Interviewer: How does a binder grip a helix whose surface changes from greasy to charged along its length? This site, on a Rha family transcriptional regulator from Pseudomonas, offers leucine and valine, low spots at glycines, and then a run of acidic and basic side chains.

The target sequence is MENFEKAIHDEVIAHGGTDLAKSMGVNRTRLLDCANPNREEHRMNLQMFGLVLAHVPEEGRRRILRSLLGEYGYDLVARATPRAEAPLQALVGLLAEVGDVTRELHDALEDNRITQFEKATLSRSISEIRSAVEVLEHSVKVA

The starting minibinder, of 65 residues, is MPRFSEAFIRVRLRAAALVGRYYDELNERSRRRLAAFAASVEYLAEEHSPEFRREARRILREAVQ

Co-folded model of the target and the binder:
Amino acid sequence: MENFEKAIHDEVIAHGGTDLAKSMGVNRTRLLDCANPNREEHRMNLQMFGLVLAHVPEEGRRRILRSLLGEYGYDLVARATPRAEAPLQALVGLLAEVGDVTRELHDALEDNRITQFEKATLSRSISEIRSAVEVLEHSVKVA
Amino acid sequence: MPRFSEAFIRVRLRAAALVGRYYDELNERSRRRLAAFAASVEYLAEEHSPEFRREARRILREAVQ
């Protein structure tokens, strides 16, 4: 947690403290105290942490999140921003992907086992369903 | 024995028919994707009776016109 706490502190300091606190709607001294790893009596709660993530620039957000995930053996990967479509077009896309997976699984189960090649094909098609769901969700939000 | 029941397939036939009512609003890419979905449903229906297969084909062809 030392690297994670340092990443939070560095980003709060790098963005002036005062400007960040104004953007977050919080007291500057409180923010600086909660972000300071040497102030054990001033713990940052989850609400304040969420405000820090929302109000720092994207690069700072990435550094904070990557430091946390790295302590647990994960990496941070940015999701591609899905293109917005008319909701009806996005729905048809999702139907097509579901049709693909259904056909591929039907074929794979014909001989009562799924080969390694079929597993790779299914995995790719399942990923496309996930992407189509994200496109539909975004398309509905911005409609 | 068909792997997927008629009830399973009819849910998908209904979805194709409903989306097909808006066919004129679909762009070319979406029209091709609806046709691909329709083909996948028709494929599942091939294991069923000739009467069910004929009904499924009729519904699906109407949906993509």

Designer: The binder lays its second helix along the target's, helped by its first helix and loops. It reaches from target Glu85 and Leu88 at one end to target His106 and Leu109 at the other. All structures and outcomes here are computed predictions, not measurements.

Interviewer: The first step takes binder Ser30 to Tyr. What happens?

Designer: It underperforms the starting design in silico. Ser30, in the second helix, hydrogen bonds to target Gln89 and rests against Val92. With tyrosine, the binder has no reliably predicted placement, perhaps because the ring needs more room than this spot offers.

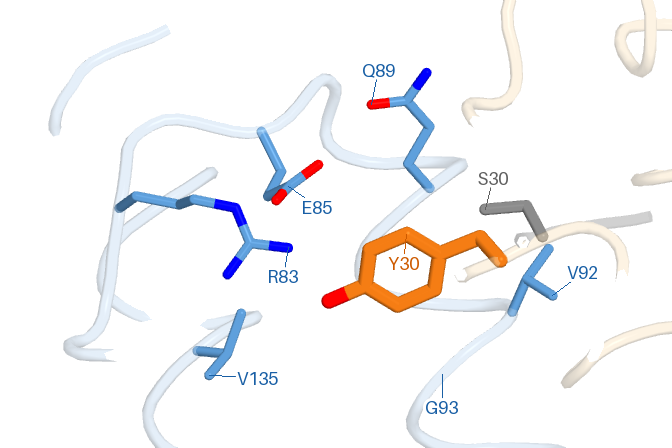
Binder Ser30 to Tyr near target Gln89, Val92 and Gly93, with the old side chain gray, the new one orange and target residues blue. Only one of the repeated predictions is pictured each time, with dashes for its possible hydrogen bonds; the discussion ignores those that don't recur across predictions.

Interviewer: What about binder Phe4 to Met with Glu25 to Lys?

Designer: The pair underperforms the start. Phe4 lies against target Thr102 and His106, while Glu25 bonds through its backbone to target Gln89. The variant's pose is uncertain, and neither mutation can be blamed alone.

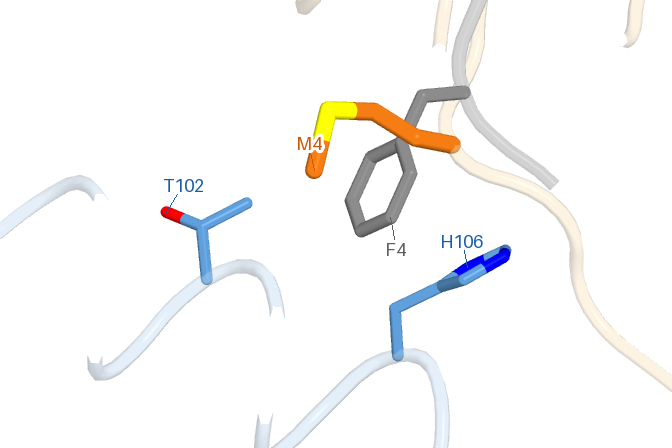
Binder Phe4 to Met beside target Thr102 and His106.

Interviewer: And binder Val19 to Ile with Leu34 to Val?

Designer: This also underperforms. Val19 only grazes target Leu88, Leu91, Val92 and Leu95, and binder Leu34 just brushes that same valine. With no dependable model of the variant, such light contacts leave the result unexplained.

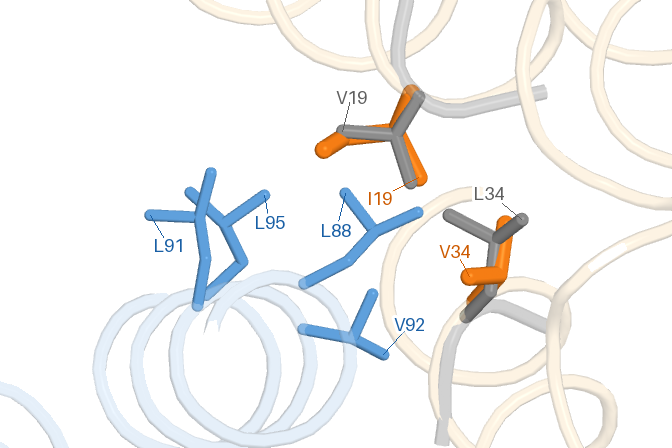
Binder Val19 to Ile and Leu34 to Val near target Leu88, Leu91, Val92 and Leu95.

Interviewer: How does binder Arg3 to Tyr with Ser30 to Gln fare?

Designer: In silico, it underperforms the start. Arg3, in the opening loop, touches target His106 and Leu109 and hydrogen bonds to the latter's backbone. Ser30 bonds to target Gln89, so both ends of the interface may be disturbed, but the new complex is too uncertain to tell.

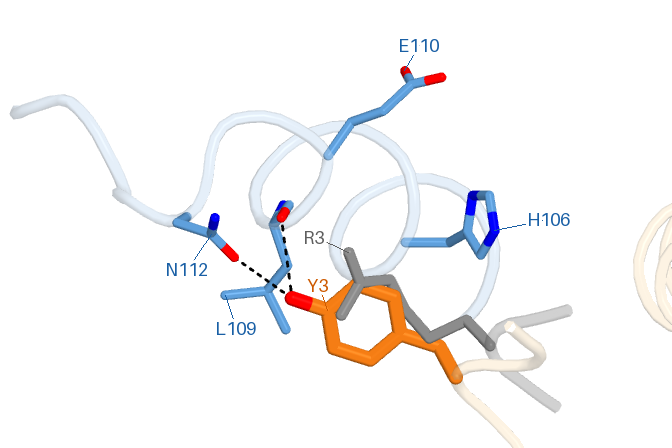
Binder Arg3 to Tyr near target His106, Leu109 and Glu110.

Interviewer: Suppose the mutation is binder Leu26 to His.

Designer: The design underperforms. Leu26 sits in the loop between the helices, against target Leu88 and Val92. Histidine yields no trustworthy pose, and its polar ring plausibly suits those greasy neighbours less well.

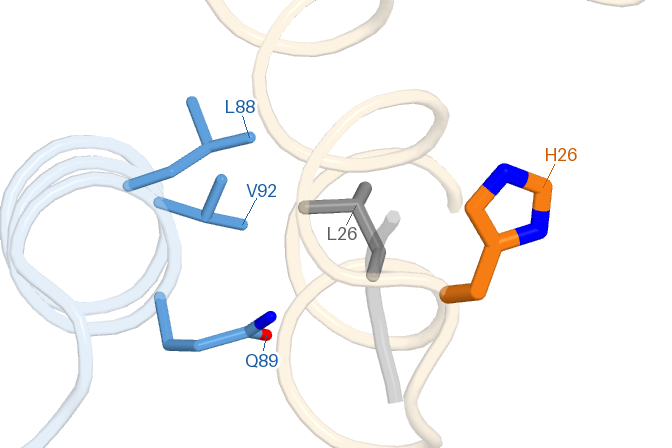
Binder Leu26 to His, laid onto the earlier pose, near target Leu88, Gln89 and Val92.

Interviewer: And binder Leu26 to Asp?

Designer: Aspartate underperforms too, again without a settled placement. Burying a charge against target Leu88 and Val92 would be costly, and both replacements suggest that this position needs a hydrophobic side chain.

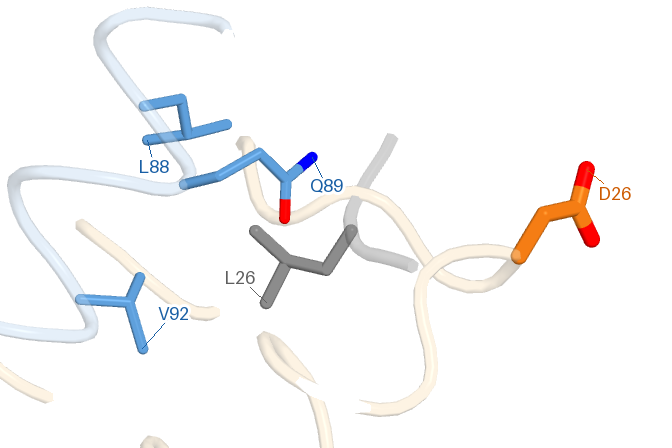
Binder Leu26 to Asp, laid onto the earlier pose, near target Leu88, Gln89 and Val92.

Interviewer: What comes of binder Ser30 to His with Tyr43 to Asn?

Designer: Together they underperform, so the start remains the running best. Tyr43, in the second helix, leans on target Arg103 and His106 and hydrogen bonds to Asp107. The variant gives up that ring and the serine that bonds to target Gln89. Its placement is doubtful, and the effects cannot be separated.

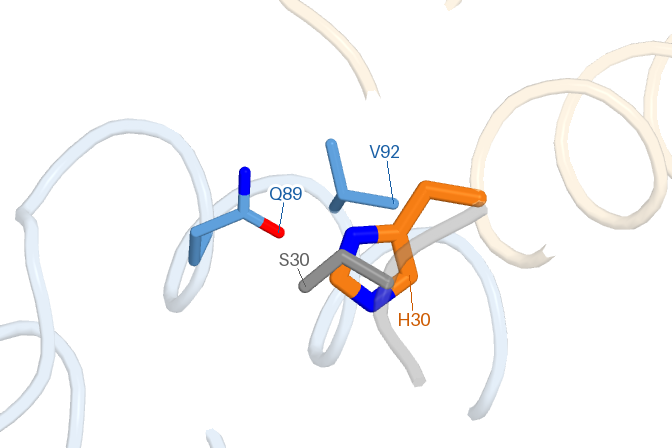
Binder Ser30 to His beside target Gln89 and Val92.

Interviewer: The next step is binder Leu44 to Ile. What does it do?

Designer: It outperforms the start by a wide margin in silico and becomes the running best. Either side chain reaches from the second helix to target Thr102 and His106, but other contacts shift. Binder Arg3 now bonds to the backbone of target His106 instead of Leu109, and binder Glu46 replaces Glu47 in hydrogen bonding to that histidine. Isoleucine branches closer to the backbone, which may seat this end differently.

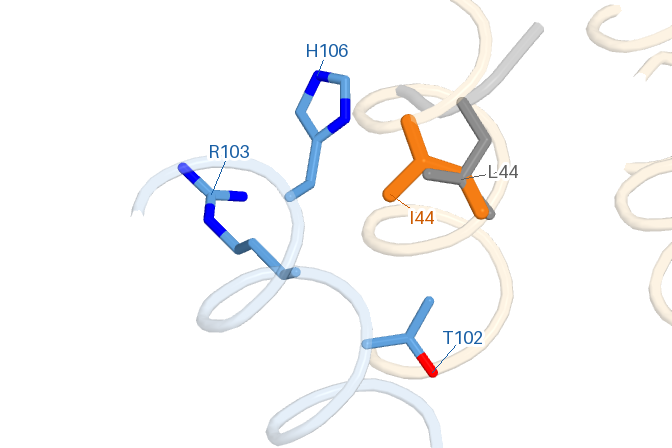
Binder Leu44 to Ile near target Thr102, Arg103 and His106.

Interviewer: From there, what about binder Tyr43 to Arg?

Designer: That underperforms the running best heavily. Tyrosine touches target Arg103, His106 and Asp107. Arginine forms a salt bridge with the aspartate but leaves the histidine, as do binder Glu46 and Glu47. The bridge apparently cannot repay those losses, and a positive charge beside target Arg103 may add to the cost.

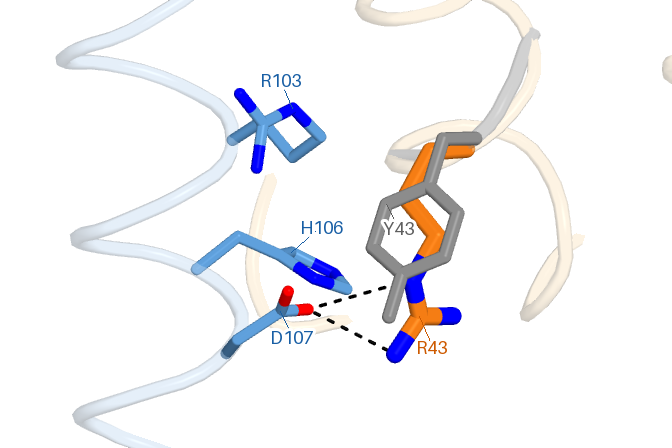
Binder Tyr43 to Arg beside target Arg103, His106 and Asp107.

Interviewer: And binder Tyr43 to His?

Designer: It comes out about level, so tyrosine stays. Histidine keeps the contact with target Arg103 and the hydrogen bond to Asp107, though it misses His106, and binder Glu46 comes near the like-charged aspartate. A ring able to hydrogen bond seems sufficient here.

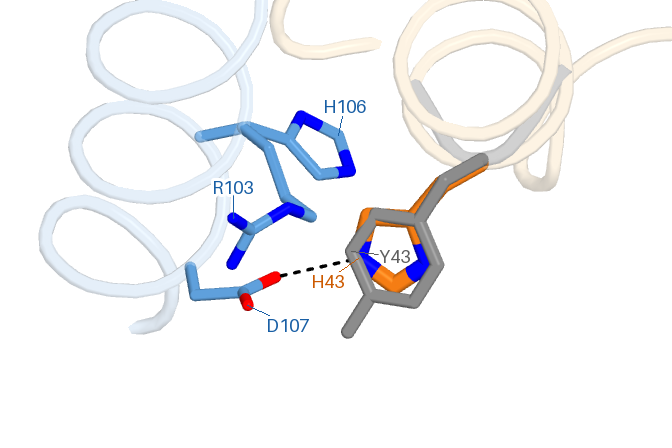
Binder Tyr43 to His beside target Arg103, His106 and Asp107.

Interviewer: What follows from binder Arg33 to Leu with Ser40 to Leu?

Designer: The combination greatly underperforms in silico. Along the second helix, Arg33 lies over target Gly93 and Ala96 and forms a salt bridge with Glu97, while binder Ser40 meets target Gly99. No credible pose emerges. Losing the bridge or crowding the glycine could each contribute.

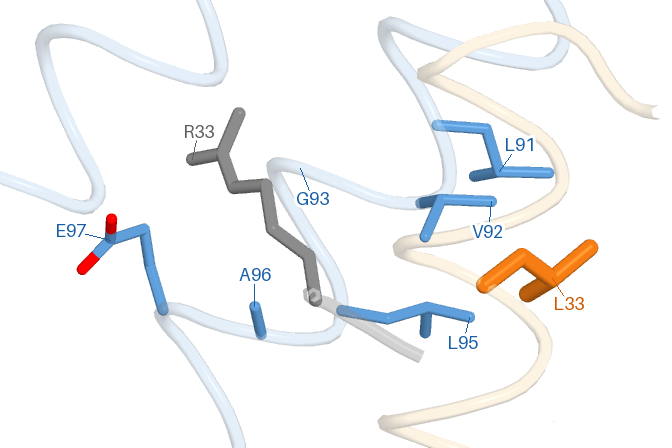
Binder Arg33 to Leu, laid onto the earlier pose, near target Gly93, Ala96 and Glu97.

Interviewer: How about binder Ser40 to Asn?

Designer: Asparagine outperforms the running best and is carried forward with Ile44. It stays against target Gly99, reaches Arg103, and adds hydrogen bonds to Asp100 and Arg103. Its amide appears to span a gap that serine is too short to cross.

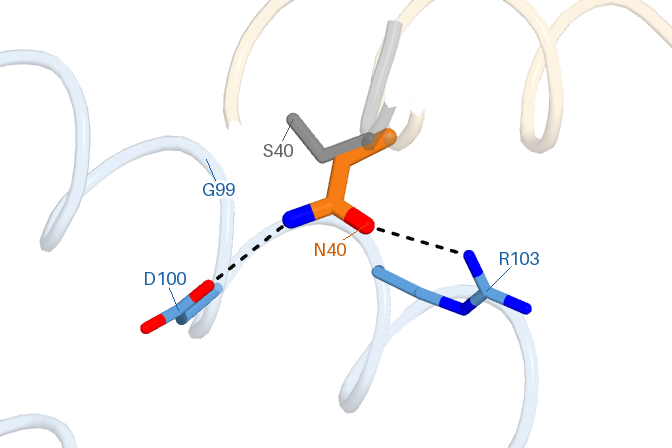
Binder Ser40 to Asn beside target Gly99, Asp100 and Arg103.

Interviewer: And binder Phe8 to Glu with Asn27 to Leu?

Designer: This step underperforms by a large margin. Phe8, in the first helix, covers target Thr102, and the binder's loop residue Asn27 bonds to target Gln89 through both backbone and side chain. The variant cannot be placed with confidence. It trades a nonpolar contact for a charge and removes a bonding amide, and either could matter.

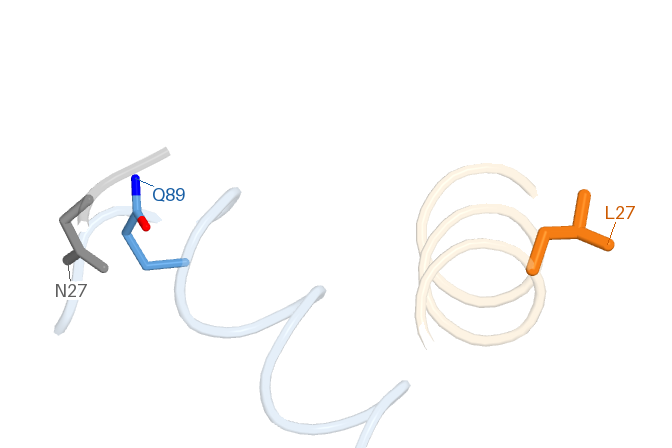
Binder Asn27 to Leu, laid onto the earlier pose, beside target Gln89.

Interviewer: What does binder Glu25 to Gln do?

Designer: It roughly ties in silico and is not kept. This first-helix residue bonds to target Gln89 through its backbone in both versions, which may be why removing the charge matters little.

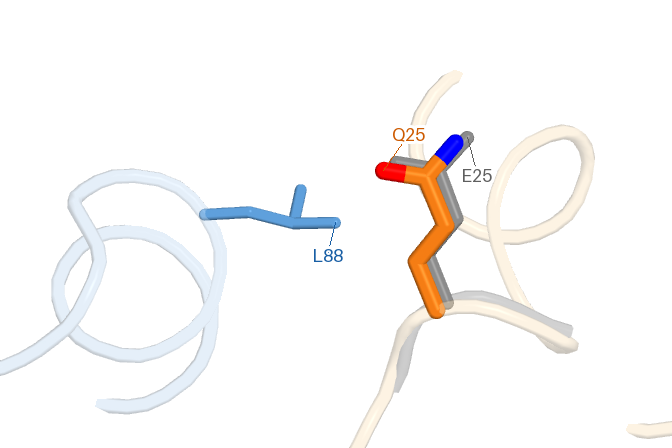
Binder Glu25 to Gln beside target Leu88.

Interviewer: And binder Arg3 to Leu?

Designer: Leucine underperforms. It still touches target His106 and Leu109, but loses the bond to the histidine's backbone and the contact with target Glu110. Binder Glu47 regains a hydrogen bond to that histidine, yet sits near the like-charged target Glu110. Arginine's polar tip seems useful at this acidic end.

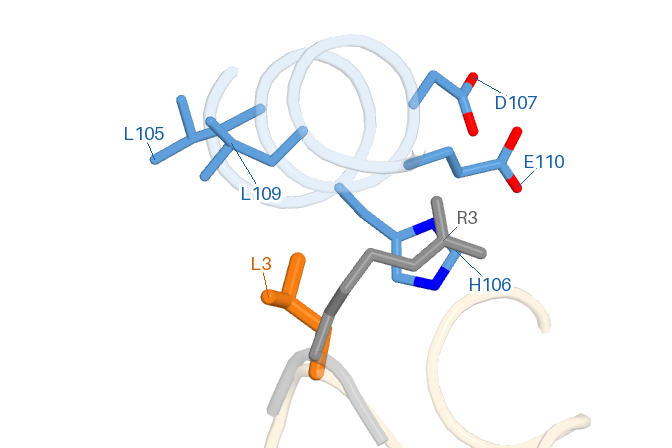
Binder Arg3 to Leu near target His106, Leu109 and Glu110.

Interviewer: What happens with binder Tyr43 to Asp?

Designer: It underperforms the running best. Aspartate gains a salt bridge with target Arg103, but loses His106 and swaps the hydrogen bond to Asp107 for a close like charge. Binder Glu47 picks up a bond to the histidine, evidently without compensating. With opposite target charges side by side, either charge at this position probably meets some repulsion.

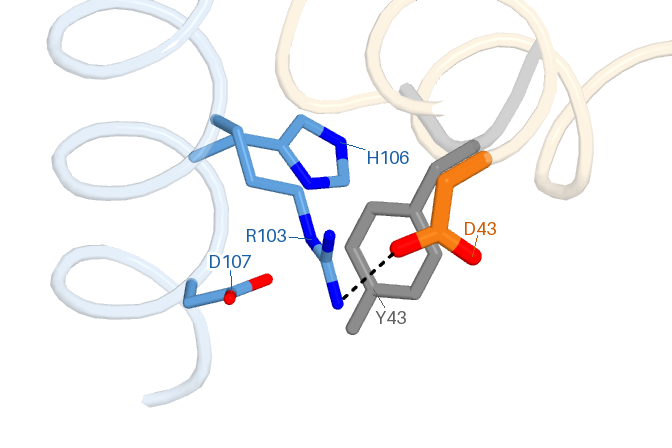
Binder Tyr43 to Asp beside target Arg103, His106 and Asp107.

Interviewer: And binder Arg12 to His with Tyr22 to Arg?

Designer: The pair outperforms the running best in silico, and both are kept. In the first helix, position 12 still only skims target Thr102, and position 22 still rests on target Leu88. Binder Arg33 loses contact with target Ala96, and binder Tyr43 and Glu47 with target His106. These contacts do not explain the gain, and neither mutation can take sole credit.

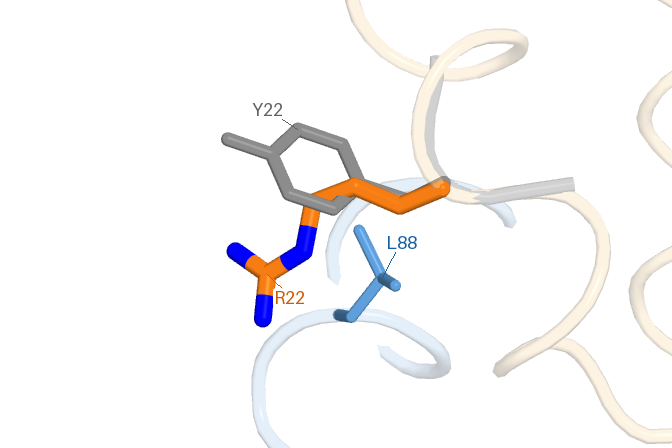
Binder Tyr22 to Arg beside target Leu88.

Interviewer: Which design is best overall?

Designer: The one carrying Arg12 to His, Tyr22 to Arg, Ser40 to Asn and Leu44 to Ile. It far outperforms the start in silico, with a confidently predicted interface.

Its sequence is MPRFSEAFIRVHLRAAALVGRRYDELNERSRRRLAAFAANVEYIAEEHSPEFRREARRILREAVQ

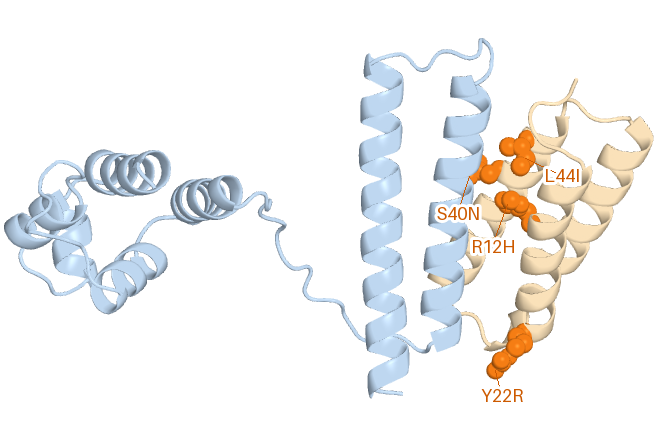
The final complex, with the target pale blue, the binder pale orange and side chains that differ from the start as orange spheres.

Interviewer: So what does this target want from a binder?

Designer: At the greasy end, the predictions favor hydrophobic Leu26 against target Leu88 and Val92, and small, polar Ser30 beside target Gln89. The best design also retains binder Asn27 at that glutamine, Arg33 paired with target Glu97, Phe37 on target Leu95, and Phe4 and Phe8 around target Thr102, though no step isolates these.

Toward the charged end, they favor the amide of Asn40 for target Asp100 and Arg103, branched Ile44 against target Thr102 and His106, and Arg3 reaching that histidine's backbone. Binder position 43 does best with a ring that can hydrogen bond to target Asp107. On the binder, the predictions argue against polarity at 26, bulk at 30 and a full charge of either sign at 43.